Scientist: The target is a YkgJ family cysteine cluster protein from a Candidatus Bathyarchaeota archaeon.

Target sequence: MDEPTYYLGHLNYSKDGVEEEIEFFYPSNVEWKCVHCGACCGDVGDRVRMIRLLDKDLDRIKATGEYDFFDDWDEGSFSTLMKKVDGKCVFLTEEGCRIYDDRALLCRMYPFWLERQEDIFVFGVDKGCPGTEKGEPLDEDFFRTLLKMALESMDY

Starting minibinder: MKLRFELSDEELKEMRKAFIKFGRFLFRKFGIKDVRFIFYKKDDEIYDDSDDVSVMILIFFPNDDYYLRFELDFEDKYFEIELKRR

The predicted pose of the binder on its target:
Amino acid sequence: MDEPTYYLGHLNYSKDGVEEEIEFFYPSNVEWKCVHCGACCGDVGDRVRMIRLLDKDLDRIKATGEYDFFDDWDEGSFSTLMKKVDGKCVFLTEEGCRIYDDRALLCRMYPFWLERQEDIFVFGVDKGCPGTEKGEPLDEDFFRTLLKMALESMDY
Amino acid sequence: MKLRFELSDEELKEMRKAFIKFGRFLFRKFGIKDVRFIFYKKDDEIYDDSDDVSVMILIFFPNDDYYLRFELDFEDKYFEIELKRR
């Protein structure tokens, strides 16, 4: 399994009238398309899936009428953890996630993960997602949009 | 030729920060034709400060007979420099 080569991308991020140019590394030539398999909604083999929730995620999902879907968690911006039953997210159904349009940030970003190293962001990809190597090749605009969404969600 | 240096956990964290800054410099200076970056991460965490992901940088020389490989390996805890033939 070959790892992708990474490129350096640029995002002009505006918040409260202040502009910042943010640089990020992203994997080149990755193809991806969600196939609604539910693999990201639970444990796979030895991998323990932990879906951490932002306060905004919690509020958004509660506003749909859902409750009792989380456990306490206290790690930075992520205040809670999505509940699992038998290693699977409580919202997983045979047809996929039943709250797909209201998913937590981490679920909306999957199979991609984001890390911060000082003033540089780095994307990675979970090759365990069955949707990898499917769909169209993803470009810098895709990752720029994804980064912007993540930064806005986390009140960067 | 290959040189390997064993690192402590603290040295690994310091070197990883330096690697990413070095990679950014190389990309700014030489572009993707001459530099490749490779990251590995075990966990699917998002927006965290964990420095446990291994990093590899490949630098290709203009004469293209050889390239330089830098590797920071968090599993076996070493920094490695290797001059490889294309």

All structures and binding outcomes here are model predictions, so experiments might show something different.

Do the binder replacements I20->R, F37->D and I38->R strengthen, weaken or preserve binding?

Colleague: They weaken it greatly, by this prediction. Originally, I20 rests against target Q117, I120 and V122, F37 against target F25, and I38 against target E3. The variant cannot be placed reliably, perhaps because charges suit this largely nonpolar surface poorly. The starting design remains our reference.

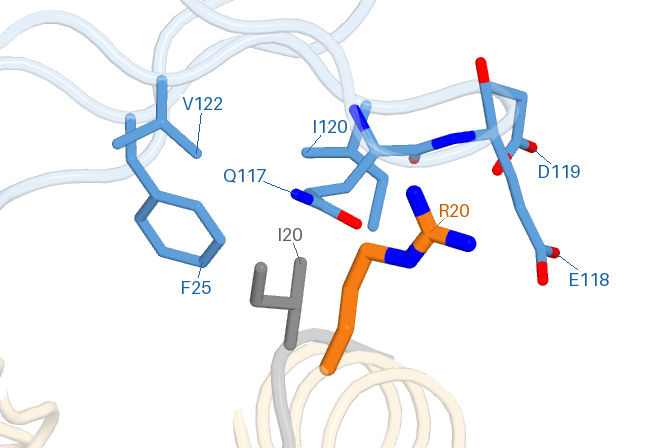
I20->R on the earlier pose near target F25, Q117, I120 and V122, with the old side chain gray, the new orange and target residues blue. Each close-up shows one of several predicted models, with close polar atoms joined by dashes; a bond that most other predictions lack is treated as absent in the text.

Scientist: Would K17->R, D43->P and D48->N be worth keeping?

Colleague: Yes, predicted binding improves greatly, making this the reference. Binder position 17 still grazes target Q117 and E118, while 43 and 48 now brush target R47 and L114, respectively. Binder R24 also gains target L8. These modest contacts hardly explain so large a gain.

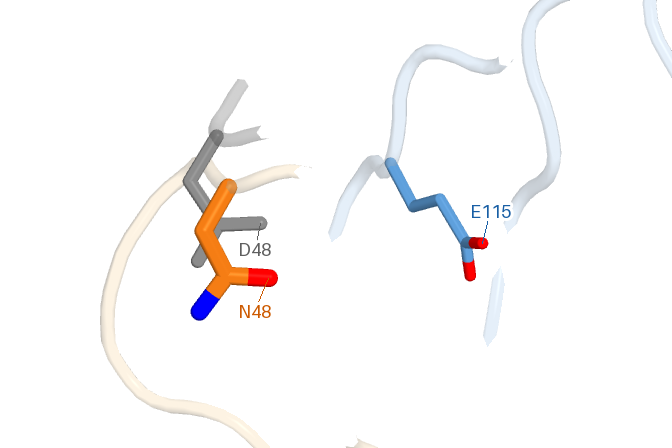
D48->N with target E115.

Scientist: Does the variant with Y40->H, D44->R and E45->K show enhanced affinity?

Colleague: No, predicted affinity is much diminished. H40 still meets target E3 and R44 grazes target R47, but E45's salt bridge to R47 gives way to a backbone hydrogen bond with target V48. The binder shifts, losing its R16 bridge to target E115. Added positive charge near an arginine may be unfavorable.

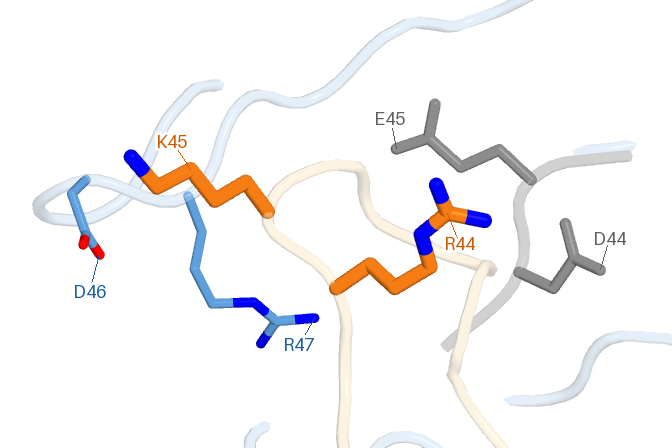
E45->K and D44->R near target D46 and R47, with the old binder laid onto the new pose.

Scientist: What is your verdict on K21->N, F37->T and K42->F: help, hindrance or neither?

Colleague: A major hindrance, as modelled, with no dependable pose. In the reference, K21 pairs with target E118 and F37 lies against target F25, while K42 has no steady partner. Removing both a charge pair and an aromatic contact could explain it.

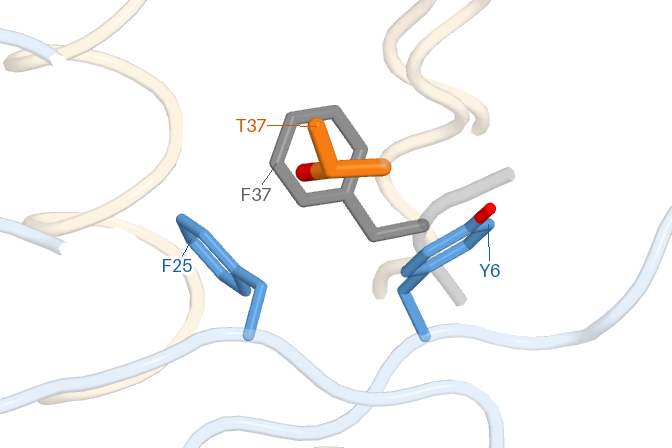
F37->T beside target Y6 and F25.

Scientist: I'm thinking about R17->Q, F27->L and Y40->A. Worth it?

Colleague: Probably not; binding is predicted to fall sharply, and the pose is uncertain. R17 only skims the target, but the rings of F27 and Y40 cover target Y7, L8, F25 and E3 between them. Smaller side chains may leave that surface uncovered.

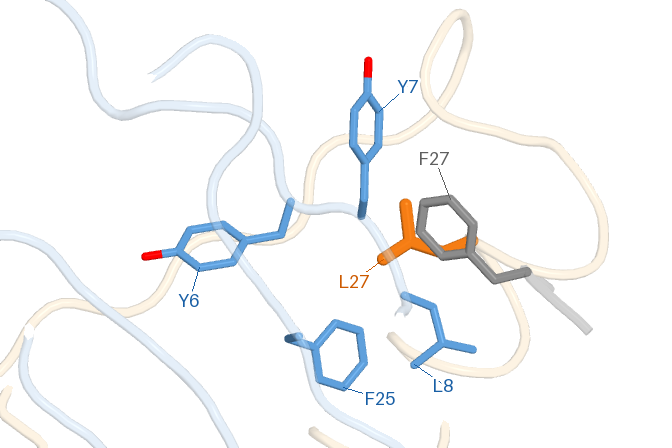
F27->L beside target Y6, Y7, L8 and F25.

Scientist: What is your estimate for I32->N, F37->P and K41->I?

Colleague: They weaken binding greatly, by this estimate. I41 keeps lysine's contact with target W113, but N32 loses target Y7. P37 retains a backbone hydrogen bond to target Y6 while losing target F25, suggesting that strand pairing needs nonpolar packing alongside it.

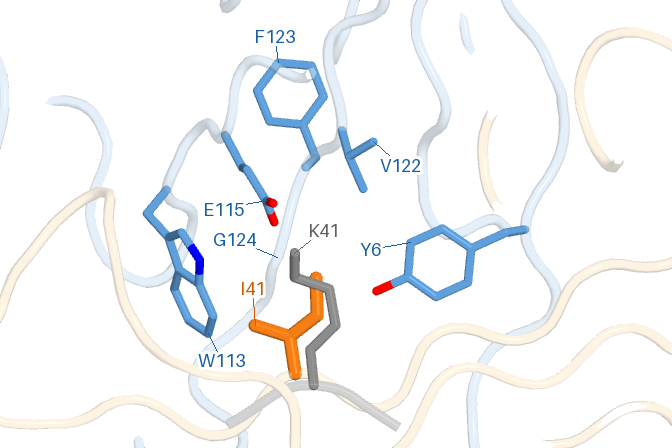
K41->I near target Y6, W113, E115 and V122.

Scientist: If R17->V, R24->L and E45->R were adopted, would they be worth keeping?

Colleague: No, computed binding declines steeply, without a trustworthy pose. Reference R24 lies across target L8, F25 and I120 and bridges to target E23 and D119. Leucine cannot supply those bridges, and E45->R reverses a charge paired with target R47. Either could matter.

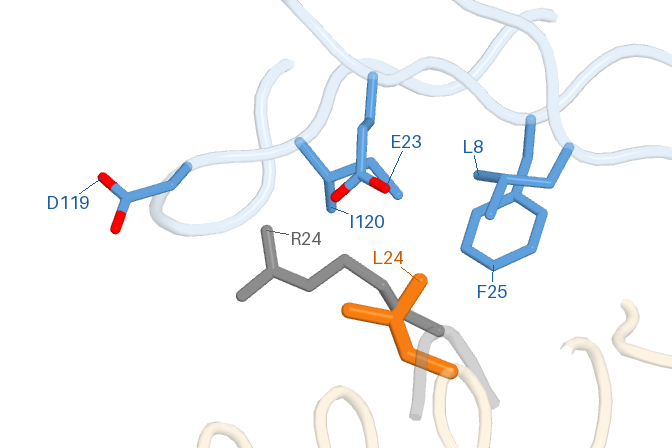
R24->L among target L8, E23, F25, D119 and I120.

Scientist: Do I20->L, P43->D and D52->N enhance affinity over the reference?

Colleague: No, modelled affinity is far lower. The pose shifts, and position 20 trades target F25 and I120 for V122. Position 43 loses its light touch on target R47, while 52 remains without a steady partner. Leucine's different branching may fit less well, though this trial doesn't isolate it.

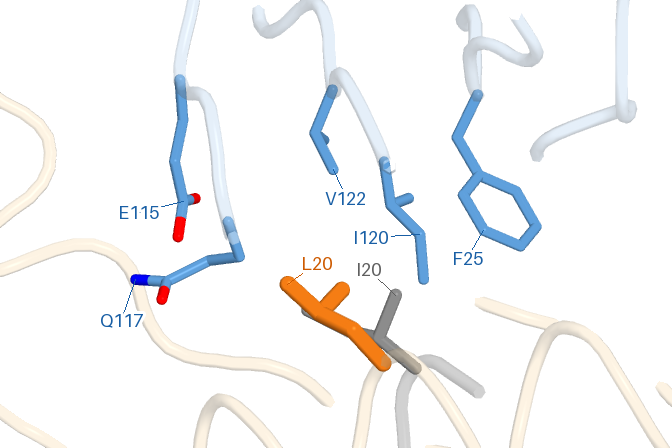
I20->L near target F25, Q117, I120 and V122.

Scientist: Are I20->Y, F27->I and Y47->I a help, a hindrance or neither?

Colleague: A large predicted hindrance. Y20 hydrogen-bonds to target E115 but leaves target F25, I27 loses target Y7, and I47 only grazes target L114 and R116. Binder R17 gains a bridge to target E118, so new polar contacts apparently fail to offset the altered packing.

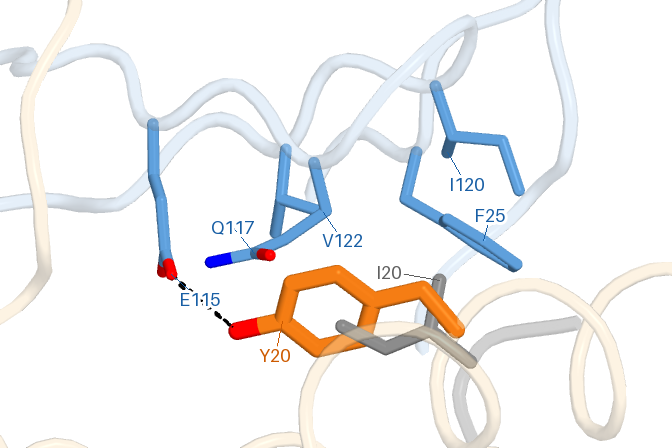
I20->Y near target F25, E115, Q117, I120 and V122.

Scientist: How about K21->Q, F27->L and D52->E? Worth it?

Colleague: Probably not; a steep fall in binding is predicted. Position 21 swaps its salt bridge with target E118 for a hydrogen bond to target D119. L27 misses target Y7, as isoleucine does, suggesting the ring's reach matters. E52 also brings negative charge near target E115.

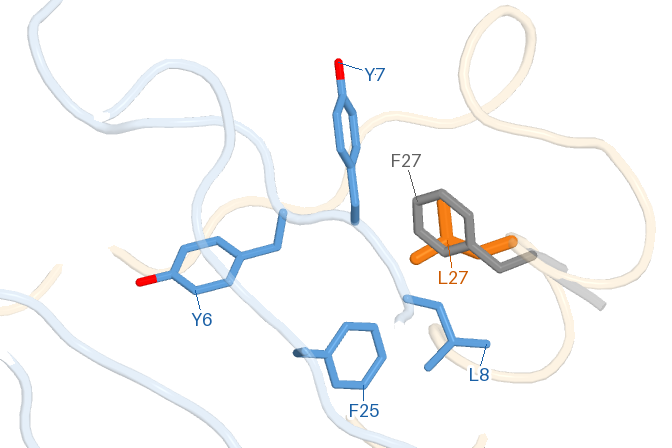
F27->L with target Y6, Y7, L8 and F25.

Scientist: Do K41->I, D44->S and Y47->P strengthen, weaken or preserve binding?

Colleague: They weaken it markedly, by this prediction. I41 adds target V122 to W113, position 44 moves its glancing contact from target R47 to W113 and E115, and P47 gains target F78 and L114. However, binder I20 loses target F25 and I120, and binder R16 its salt bridge, which may outweigh those gains.

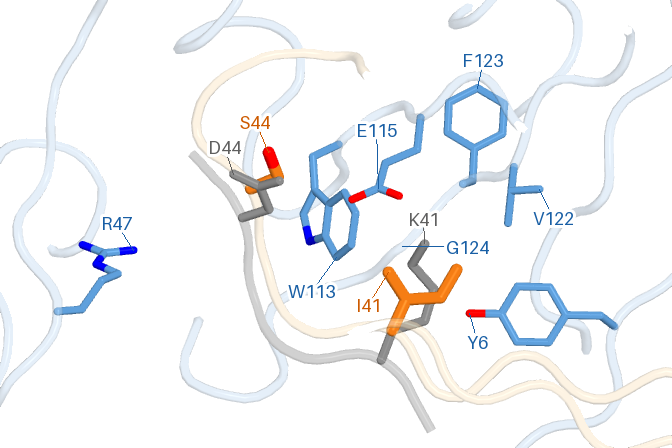
K41->I and D44->S near target R47, W113, E115 and V122.

Scientist: Would R28->Y, K41->Q and D49->E be worth adopting?

Colleague: No, expected binding declines greatly, and no reliable placement emerges. Reference R28 pairs with target E23, K41 leans on target W113, and D49 has no steady contact. Removing positive charges beside an acidic surface is a plausible cause.

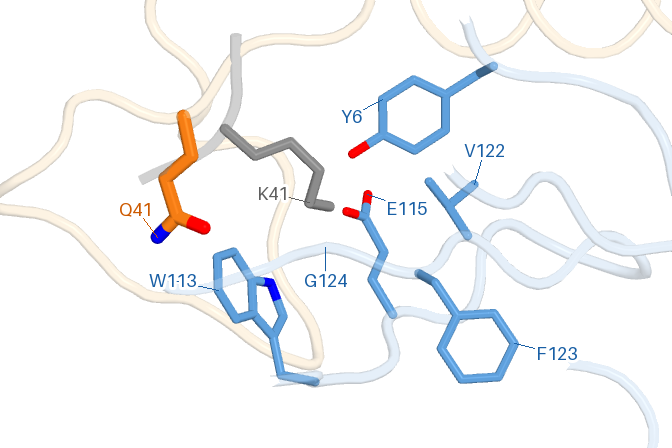
K41->Q on the earlier pose near target Y6, W113, E115 and V122.

Scientist: Does the variant with R16->K, S50->P and D51->Y show enhanced affinity?

Colleague: Yes, predicted affinity is enhanced, and this becomes the reference. K16 preserves the bridge to target E115. Where serine only brushes E115, P50 sits against target W113, while Y51 has no steady partner. Binder F37 adds packing with target Y6, and binder D49 bridges to target R52. Proline's ring may suit the flat tryptophan, but no replacement is isolated.

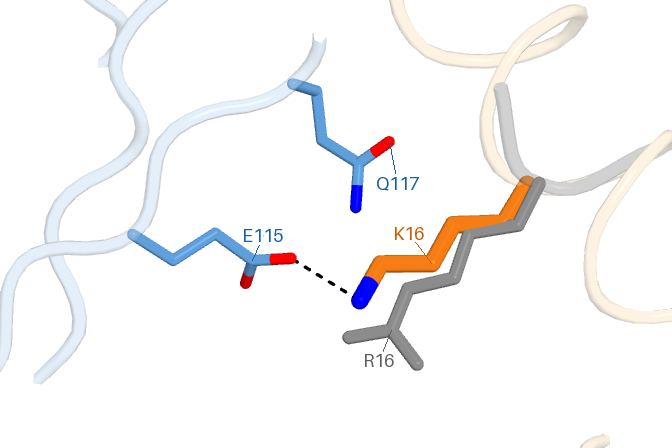
R16->K beside target E115 and Q117.

Scientist: Your verdict on R28->S, N48->E and P50->F?

Colleague: A severe hindrance, as computed, leaving the pose unresolved. In the reference, R28 pairs with target E23, N48 touches target R49 and hydrogen-bonds to target M50's backbone, and P50 meets target W113. Lost polar bonds or crowding by phenylalanine could be responsible.

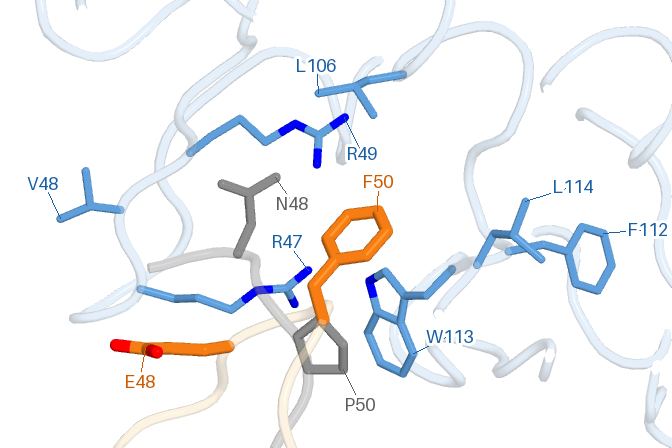
N48->E and P50->F on the earlier pose near target R47, R49, W113 and L114.

Scientist: Now consider I20->L, I32->N and K41->I. Worth it?

Colleague: Probably not; binding is predicted to drop sharply. N32 keeps target Y7 this time, but L20 loses target I120. I41 still meets target W113 but lacks lysine's bridge to target E115. Both leucine trials at position 20 lose I120, hinting that shape matters there.

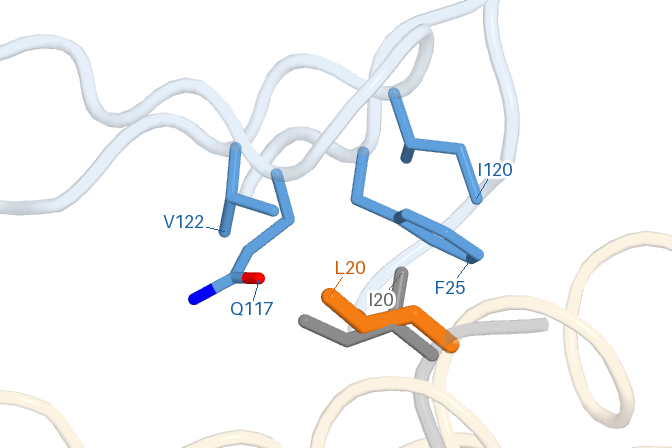
I20->L among target F25, Q117, I120 and V122.

Scientist: Which design is best overall?

Colleague: The one carrying K17->R, D43->P and D48->N together with R16->K, S50->P and D51->Y. It is predicted to bind far better than the start, with a confidently modelled interface.

Final sequence: MKLRFELSDEELKEMKRAFIKFGRFLFRKFGIKDVRFIFYKKPDEIYNDPYDVSVMILIFFPNDDYYLRFELDFEDKYFEIELKRR

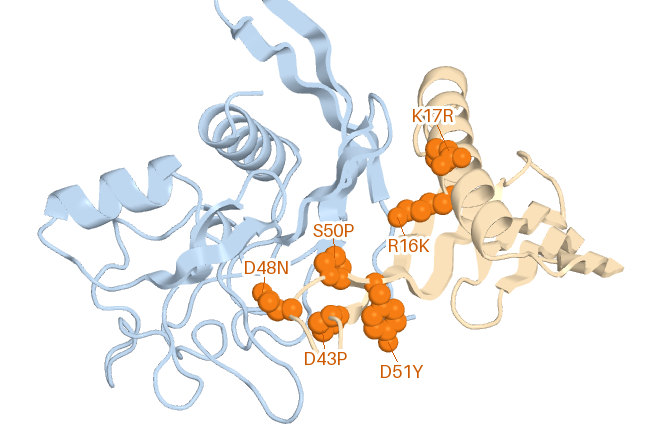
The final complex, with the target pale blue, the binder pale orange and side chains differing from the start as orange spheres.

Scientist: So what does this target want from a binder?

Colleague: The predictions favor a nonpolar center edged by positive charges, though grouped replacements leave individual preferences inferred. Binder I20, F27, I32, F37 and F39 supply branched and aromatic side chains for target Y6, Y7, L8, F25, I120 and V122, with F37's backbone pairing to Y6. Around them, binder K16 and K41 meet target E115, K21 meets target E118, and R24 and R28 meet target E23.

Near target W113 and the basic loop from R47 to R52, they favor binder prolines at 43 and 50, a neutral amide at 48 and an acid at 49. They disfavor charges in the nonpolar center, smaller side chains at binder 27 or 37, reshaping I20, stripping the positive rim, and adding positive charge beside target R47.